A binder for the HMA domain of the nitrogen fixation protein FixI from Bradyrhizobium diazoefficiens faces a chemically mixed site. A small nonpolar patch of methionine and alanine lies among charges of both signs, polar side chains and exposed backbone, and covering such groups costs them their contact with water. All structures and binding effects described here are computed, not measured, and may be mistaken.

Target sequence: KHIDLAVEGVHCAGCMAKIERGLSAIPDVTLARVNLTDRRVALEWKAGTLDPGRFIDRLEELGYKAY

Starting design, a 94-residue minibinder: SKVSMKDVLRMAAITQKIEEEGLGAEALFEALDRFEALFKKGGGPRAEEGLPAVAFAKELAERYRKEGDEAQYTNVINILYELNSILADVAANN

In silico complex, binder last:
């Protein structure tokens, strides 16, 4: 399964690393990649119980607003 | 001094050349190695910010080398410009 989220406030390497590592720590997530130019994160995960709202919640925990 | 404005201008020129010419993964790694050495040489709080950024950029450069993902190349270019800004602060404070 795949989703792209727009993420506000992503301007630096530290932001990218924090987001990618924070999202990848969610079980069943298989890919989390930030694009600095577009300020988006691409997510892939194993089909199952995982709800995309978890990504929004994790990003908010890390200090980032997502859509 | 340990890190000079000549070092900053040299790294800025290298960054621009890589971006303009699309020089590929080896040029990215060479630039990142040079930033790493300069941050270790200069030290201080800003250099301590720069070193993890270099490490992360190397991860992205490796993604580009292995997968050909142009977004990773572009991400590394953006980080090189960030590293140039950090290096200027190191030079100003050492």

The binder meets the site with helices 3 and 4 and the loop between them. Each trial is made from, and compared with, the best design so far.

Trial 1 is Q16K+Q72E. Binder Gln16 in helix 1 has no lasting target contact, and Gln72 in helix 4 grazes target Arg33. The prediction is a probable gain in affinity, and both replacements are kept. The contacts stay as they were and do not explain the gain, although Glu72 may attract the arginine from a distance.

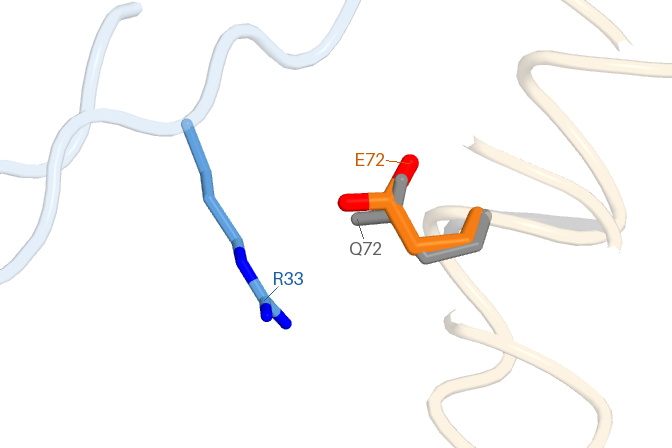
Q72E beside target Arg33, with the old side chain gray, the new one orange and the target residue blue. Only one of the repeated predictions is pictured each time, with dashes for its possible hydrogen bonds; some don't hold up in repeat predictions, and the text doesn't count them.

Trial 2 is A53P+F56T+E82I. In binder helix 3, Ala53 brushes target Ala13 and Phe56 rests on target Met16 and Ala17. In helix 4, Glu82 lies against target Cys12 and hydrogen-bonds to the target's Ala13 backbone. Modelling suggests much poorer binding. No reliable complex emerges, and a proline-distorted helix, lost aromatic packing or the missing hydrogen bond could each be responsible.

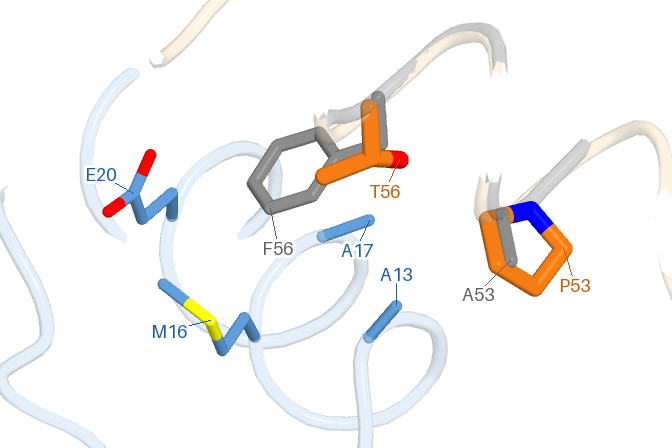
F56T and A53P laid onto the earlier design's pose, with target Ala13, Met16, Ala17 and Glu20.

Trial 3, E67N+E72M, replaces helix 3's Glu67, which forms a salt bridge with target Arg33, and Glu72, which skims the same arginine. What the pair produces is weaker predicted binding. The binder's placement becomes uncertain, plausibly because two negative charges near the arginine are gone.

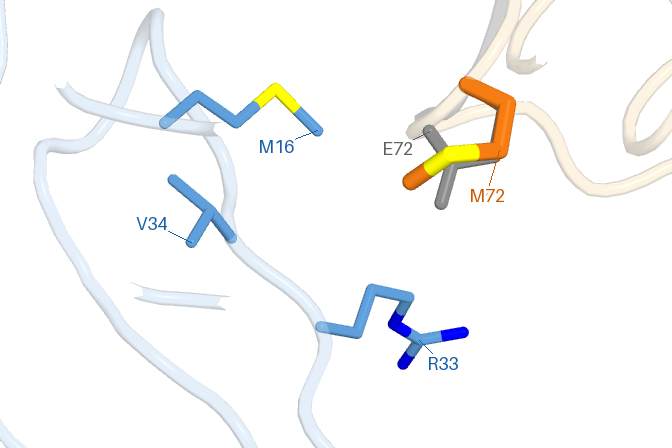
E72M with target Met16, Arg33 and Val34.

Trial 4 is R63Q+E67D. Binder Arg63 in helix 3 pairs with target Glu20 and lies against target Arg33, the partner of binder Glu67, despite their like charge. The replacements render the binder far less potent in the model. It finds no dependable position; glutamine cannot form a salt bridge, and aspartate may be too short to preserve one.

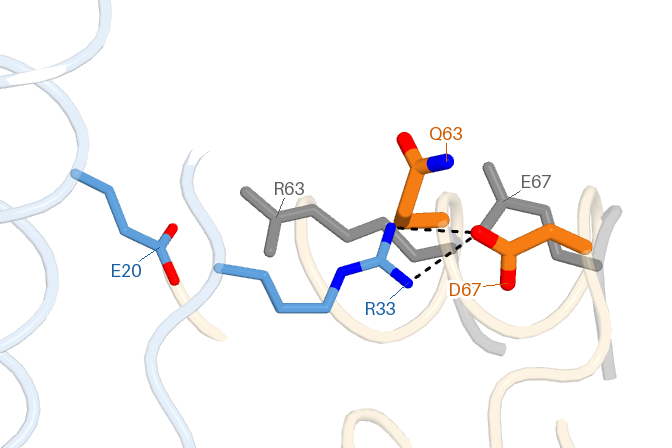
R63Q and E67D with target Glu20 and Arg33.

Trial 5, R63G+E82Y, changes the binder arginine that meets target Glu20 and Arg33 and the glutamate that meets target Cys12 and Ala13. The expected effect on affinity is strongly detrimental. No bound arrangement is well supported. Glycine removes a salt bridge and may loosen the helix, while tyrosine may fit poorly against the target backbone.

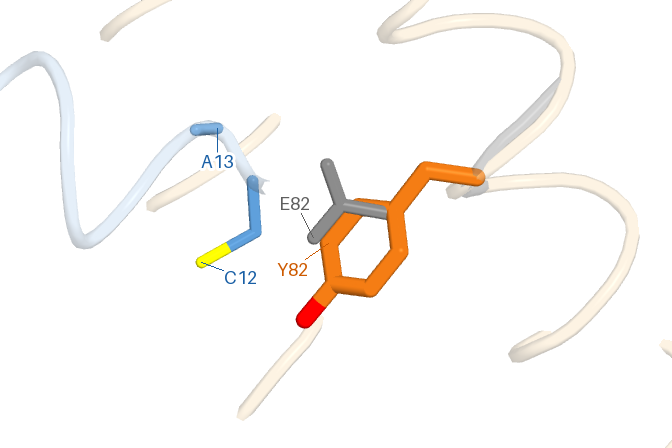
E82Y laid onto the earlier design's pose, with target Cys12 and Ala13.

Trial 6, E72Y+E82D, alters binder Glu72, at the fringe of target Arg33, and Glu82, bonded to the backbone of target Ala13. The prediction reads as a large loss in affinity. The docking is unresolved, but aspartate retains the charge, so reach may matter at position 82, unless the tyrosine is to blame.

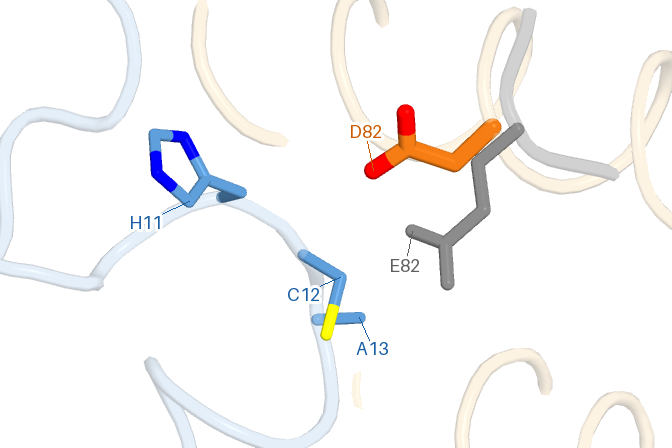
E82D with target His11, Cys12 and Ala13.

Trial 7 is N78T+I79W, in helix 4. Binder Asn78 contacts target Leu36 and hydrogen-bonds to target Thr37, while Ile79 sits on target Ala13. The calculation suggests far poorer binding. It yields no trustworthy complex; tryptophan may be too bulky opposite the alanine, and threonine may contribute to the loss.

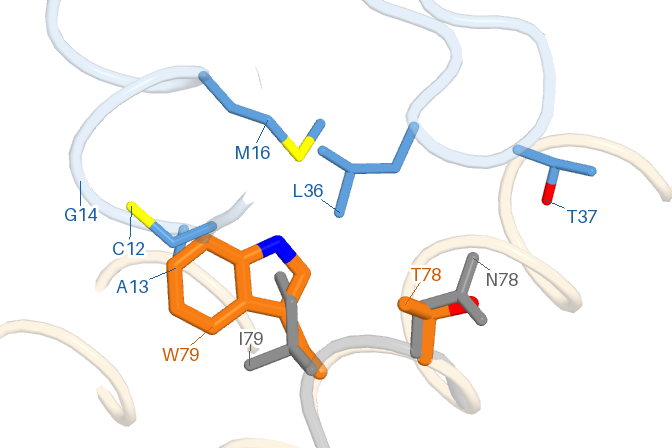
I79W and N78T laid onto the earlier design's pose, near target Ala13, Met16, Leu36 and Thr37.

Trial 8 is T74Q+N75T, also in helix 4. Binder Thr74 brushes target Thr37, and Asn75 rests on target Met16 while hydrogen-bonding to the backbone of target Val34 and Leu36. The pair produces much weaker computed binding. The binder cannot be placed with confidence, perhaps because threonine cannot reproduce the donor and acceptor geometry of the asparagine amide.

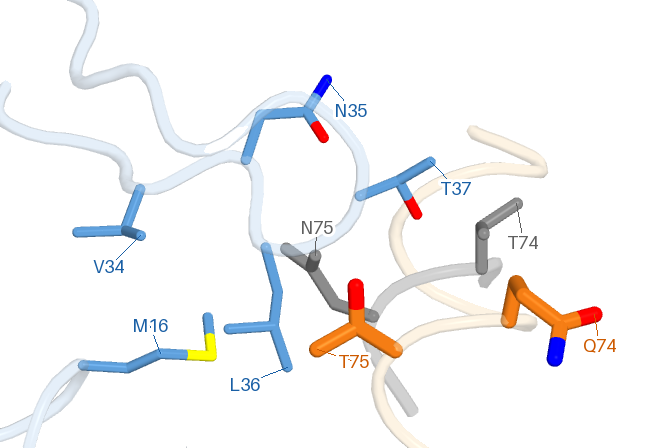
N75T and T74Q with target Met16, Val34, Asn35, Leu36 and Thr37.

Trial 9 is K66R+A71V. Binder Lys66 in helix 3 has no regular partner on the target, and Ala71 in helix 4 just reaches target Asn35. The replacements are predicted to render the binder more potent, and both are carried forward. Val71 now packs against that asparagine, while Arg66 brings a like charge near target Arg33. Added packing is the more obvious explanation, although its effect is not isolated.

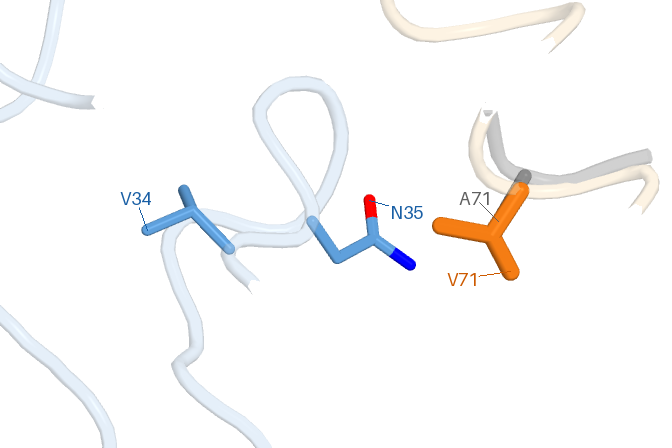
A71V with target Val34 and Asn35.

Trial 10, V71Q+E82M, exchanges the binder valine on target Asn35 and the glutamate at target Cys12 and Ala13. The modelled effect on affinity is severely detrimental. No clear binding mode remains. Methionine has length but no carboxylate to accept the backbone hydrogen bond, and flexible glutamine may pack less well than valine.

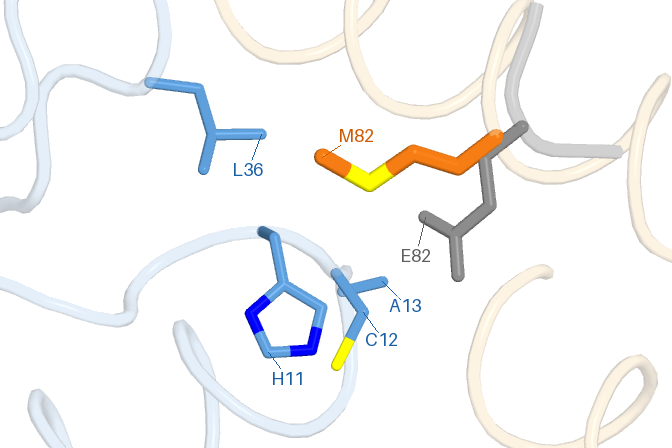
E82M with target His11, Cys12, Ala13 and Leu36.

Trial 11 is P52A+E72Q. Binder Pro52 in helix 3 makes no consistent target contact, whereas Glu72, in the best design so far, forms a salt bridge with target Arg33 and lies near target Glu20. A large loss in affinity is predicted. Gln72 only grazes target Met16 and Arg33, and binder Glu67 loses its bridge too, despite extra packing along helix 4. Weakened charge pairing around the arginine is a likely cause.

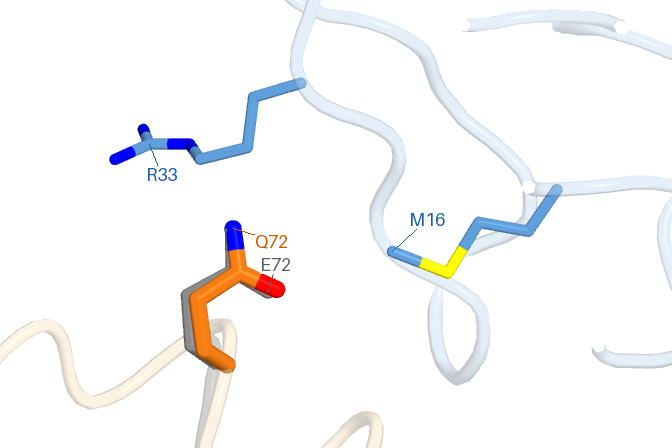
E72Q with target Met16 and Arg33.

Trial 12, E67R+E72Y, replaces both binder glutamates that bridge to target Arg33. Modelling suggests much poorer binding. Arg67 has no stable contact, while binder Tyr72 and Val71 lie against the target arginine. Such packing appears to be a poor substitute for opposite charge.

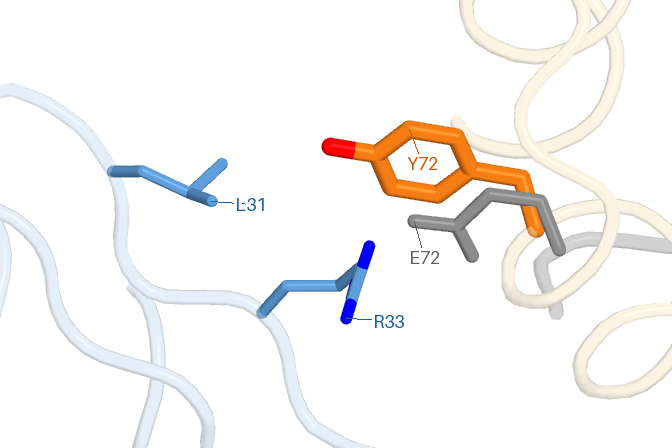
E72Y with target Leu31 and Arg33.

Trial 13 is R66K+V90I. Binder Arg66 lies near target Arg33, and Val90 in helix 4 has no persistent target contact. The pair produces essentially unaltered predicted binding and is not kept. Neither new residue engages the target, and binder Glu72 loses its salt bridge. That bridge thus seems dispensable, and Val71 becomes the likelier source of the gain in trial 9.

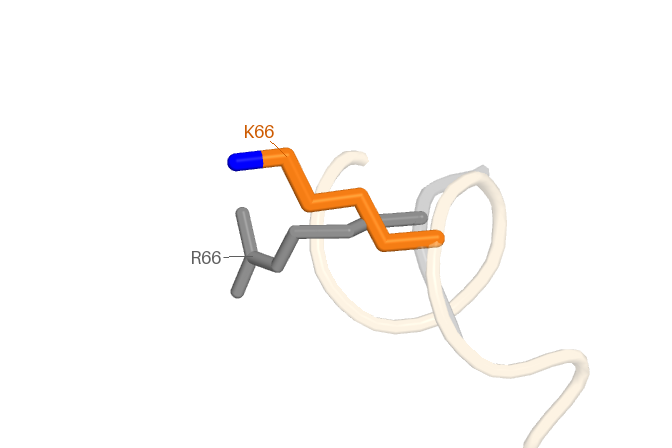
R66K, with no target residue close enough to draw.

Trial 14 is T74K+N78L. Binder Thr74 lightly touches target Thr37, and Asn78 hydrogen-bonds to that threonine while contacting target Leu36. The replacements render the binder more potent in the model, and both are retained. Leu78 packs against both target residues, Lys74 remains marginal, and binder Glu72 loses its bridge. Nonpolar contact with the target's leucine and threonine may more than repay the lost hydrogen bond, although the lysine could contribute.

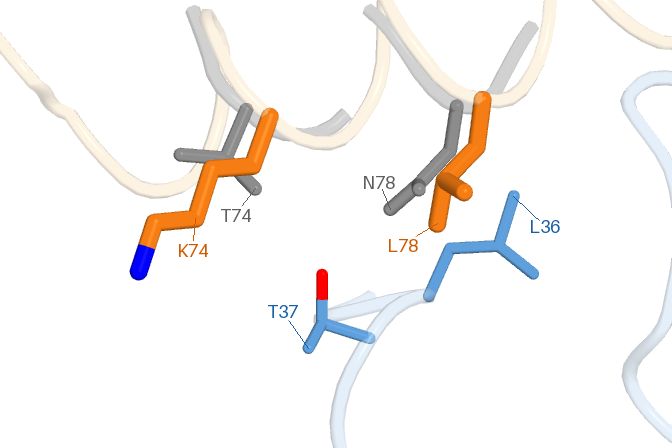
N78L and T74K with target Leu36 and Thr37.

Trial 15, E67N+E82L, removes the binder carboxylates at positions 67 and 82, which engage target Arg33 and the target's Ala13 backbone. The expected effect on affinity is strongly detrimental. No convincing complex forms, probably because polar links at both ends of the site are removed together.

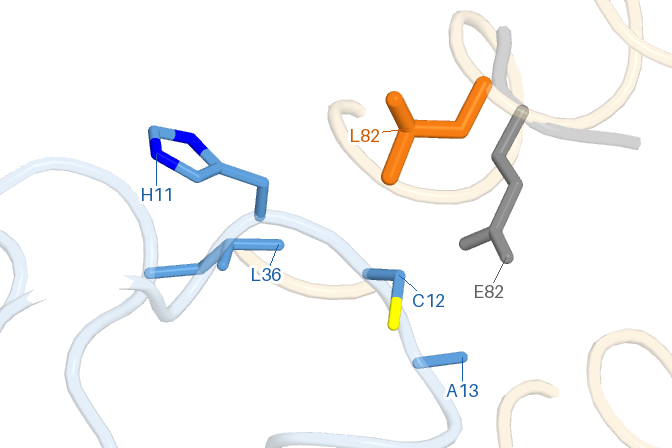
E82L with target His11, Cys12, Ala13 and Leu36.

Trial 16 is D69S+N75D. Asp69 in the binder loop pairs with target Arg33, and Asn75 meets target Met16 and the backbone of target Val34 and Leu36. The prediction points to a large loss in affinity. Ser69 disengages, while Asp75 trades the bond to target Val34 for bonds to target Asn35 and Thr37, and binder Phe56 loses contact with target Ala13. The new bonds seemingly cannot offset a missing salt bridge and the possible cost of burying a charge.

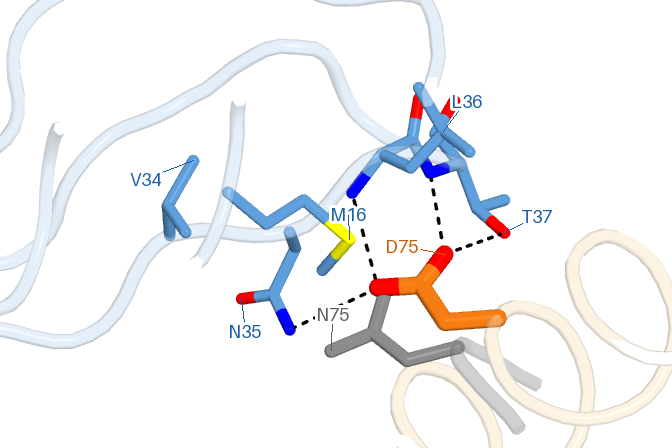
N75D with target Met16, Val34, Asn35, Leu36 and Thr37.

Trial 17, K74E+E82A, changes the binder lysine that skims target Thr37 and the glutamate at target Cys12 and Ala13. The calculation suggests far poorer binding. The bound position is uncertain; alanine cannot supply the hydrogen bond, and the charge reversal may add to the loss.

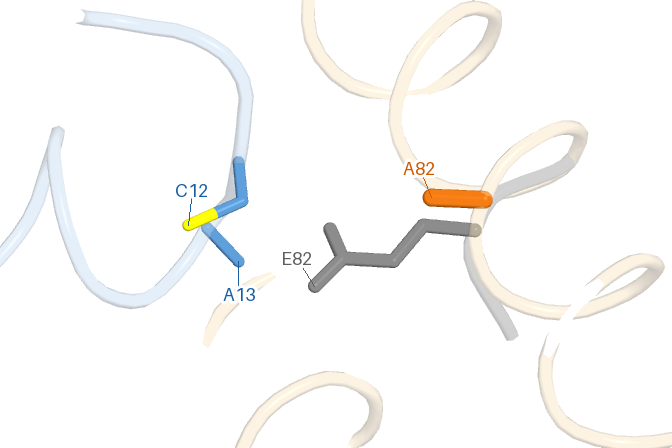
E82A with target Cys12 and Ala13.

Trial 18, E67M+E82D, replaces binder Glu67, paired with target Arg33, and shortens Glu82 at target Cys12 and Ala13. What this produces is much weaker predicted binding. Met67 makes no lasting contact, and Asp82 only grazes the cysteine, without the backbone hydrogen bond. This supports a need for reach at position 82, although a salt bridge is lost at the same time.

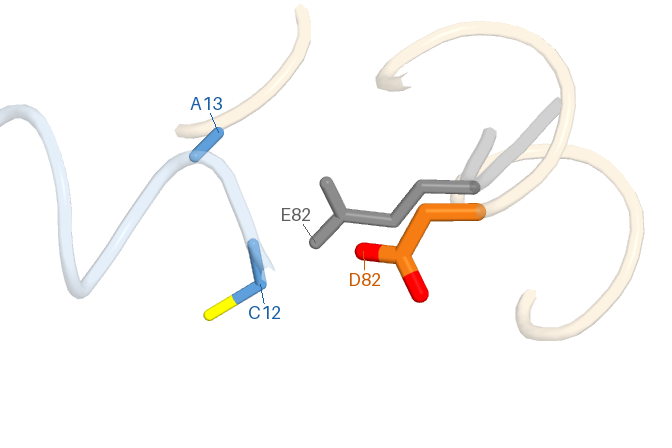
E82D with target Cys12 and Ala13.

Trial 19 is L9K+K41R+P52A, in binder helices 1, 2 and 3 respectively, where none of the old residues steadily contacts the target. The replacements are computed to render the binder more potent, and all are kept. The new residues also stay off the target, so contacts do not explain the gain. The presence of P52A here makes E72Q the likelier cause of the loss in trial 11.

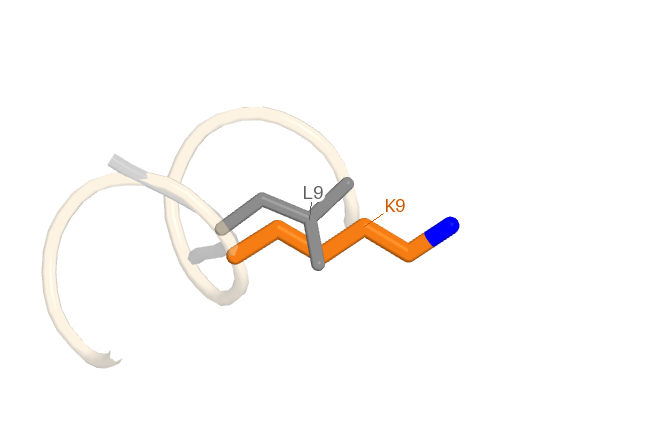
L9K, with no target residue close enough to draw.

The best design overall comes from trial 19 and carries L9K+Q16K+K41R+P52A+K66R+A71V+Q72E+T74K+N78L. It is predicted to bind far better than the starting design, with a confidently modelled interface.

Final sequence: SKVSMKDVKRMAAITKKIEEEGLGAEALFEALDRFEALFKRGGGPRAEEGLAAVAFAKELAERYRREGDEVEYKNVILILYELNSILADVAANN

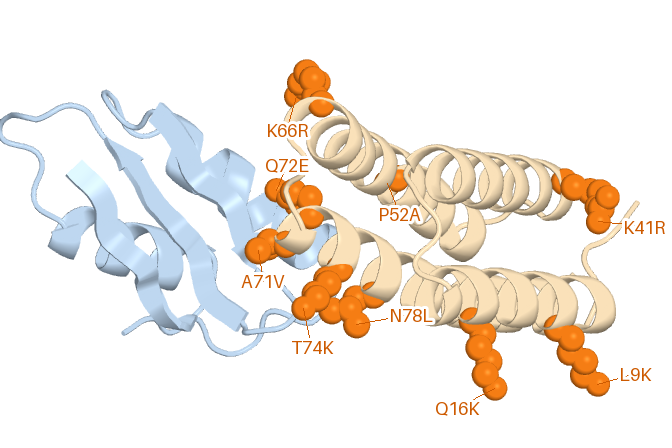
The final complex, with the target pale blue, the binder pale orange and side chains that differ from the start as orange spheres.

For this target, the predictions favor nonpolar packing framed by well-placed polar groups, though each preference is inferred from replacements made in combination. Aromatic Phe56 and aliphatic Ile79 of the binder cover the patch around target Ala13, Met16 and Ala17. Modest hydrophobic side chains extend the packing, with Val71 on target Asn35 and Leu78 on target Leu36 and Thr37. The target backbone is best met by a neutral amide at binder position 75 and a full-length glutamate at 82. Target Glu20 calls for arginine at binder position 63, and target Arg33 for acids at 67 and 69, with another favored at 72 even without a lasting salt bridge.

The predictions argue against removing these charges, shortening Glu82 or making it nonpolar, and substituting threonine or aspartate for Asn75. They also disfavor the combinations that shrink Phe56, enlarge Ile79 to tryptophan, or put proline at binder position 53 or glycine at 63.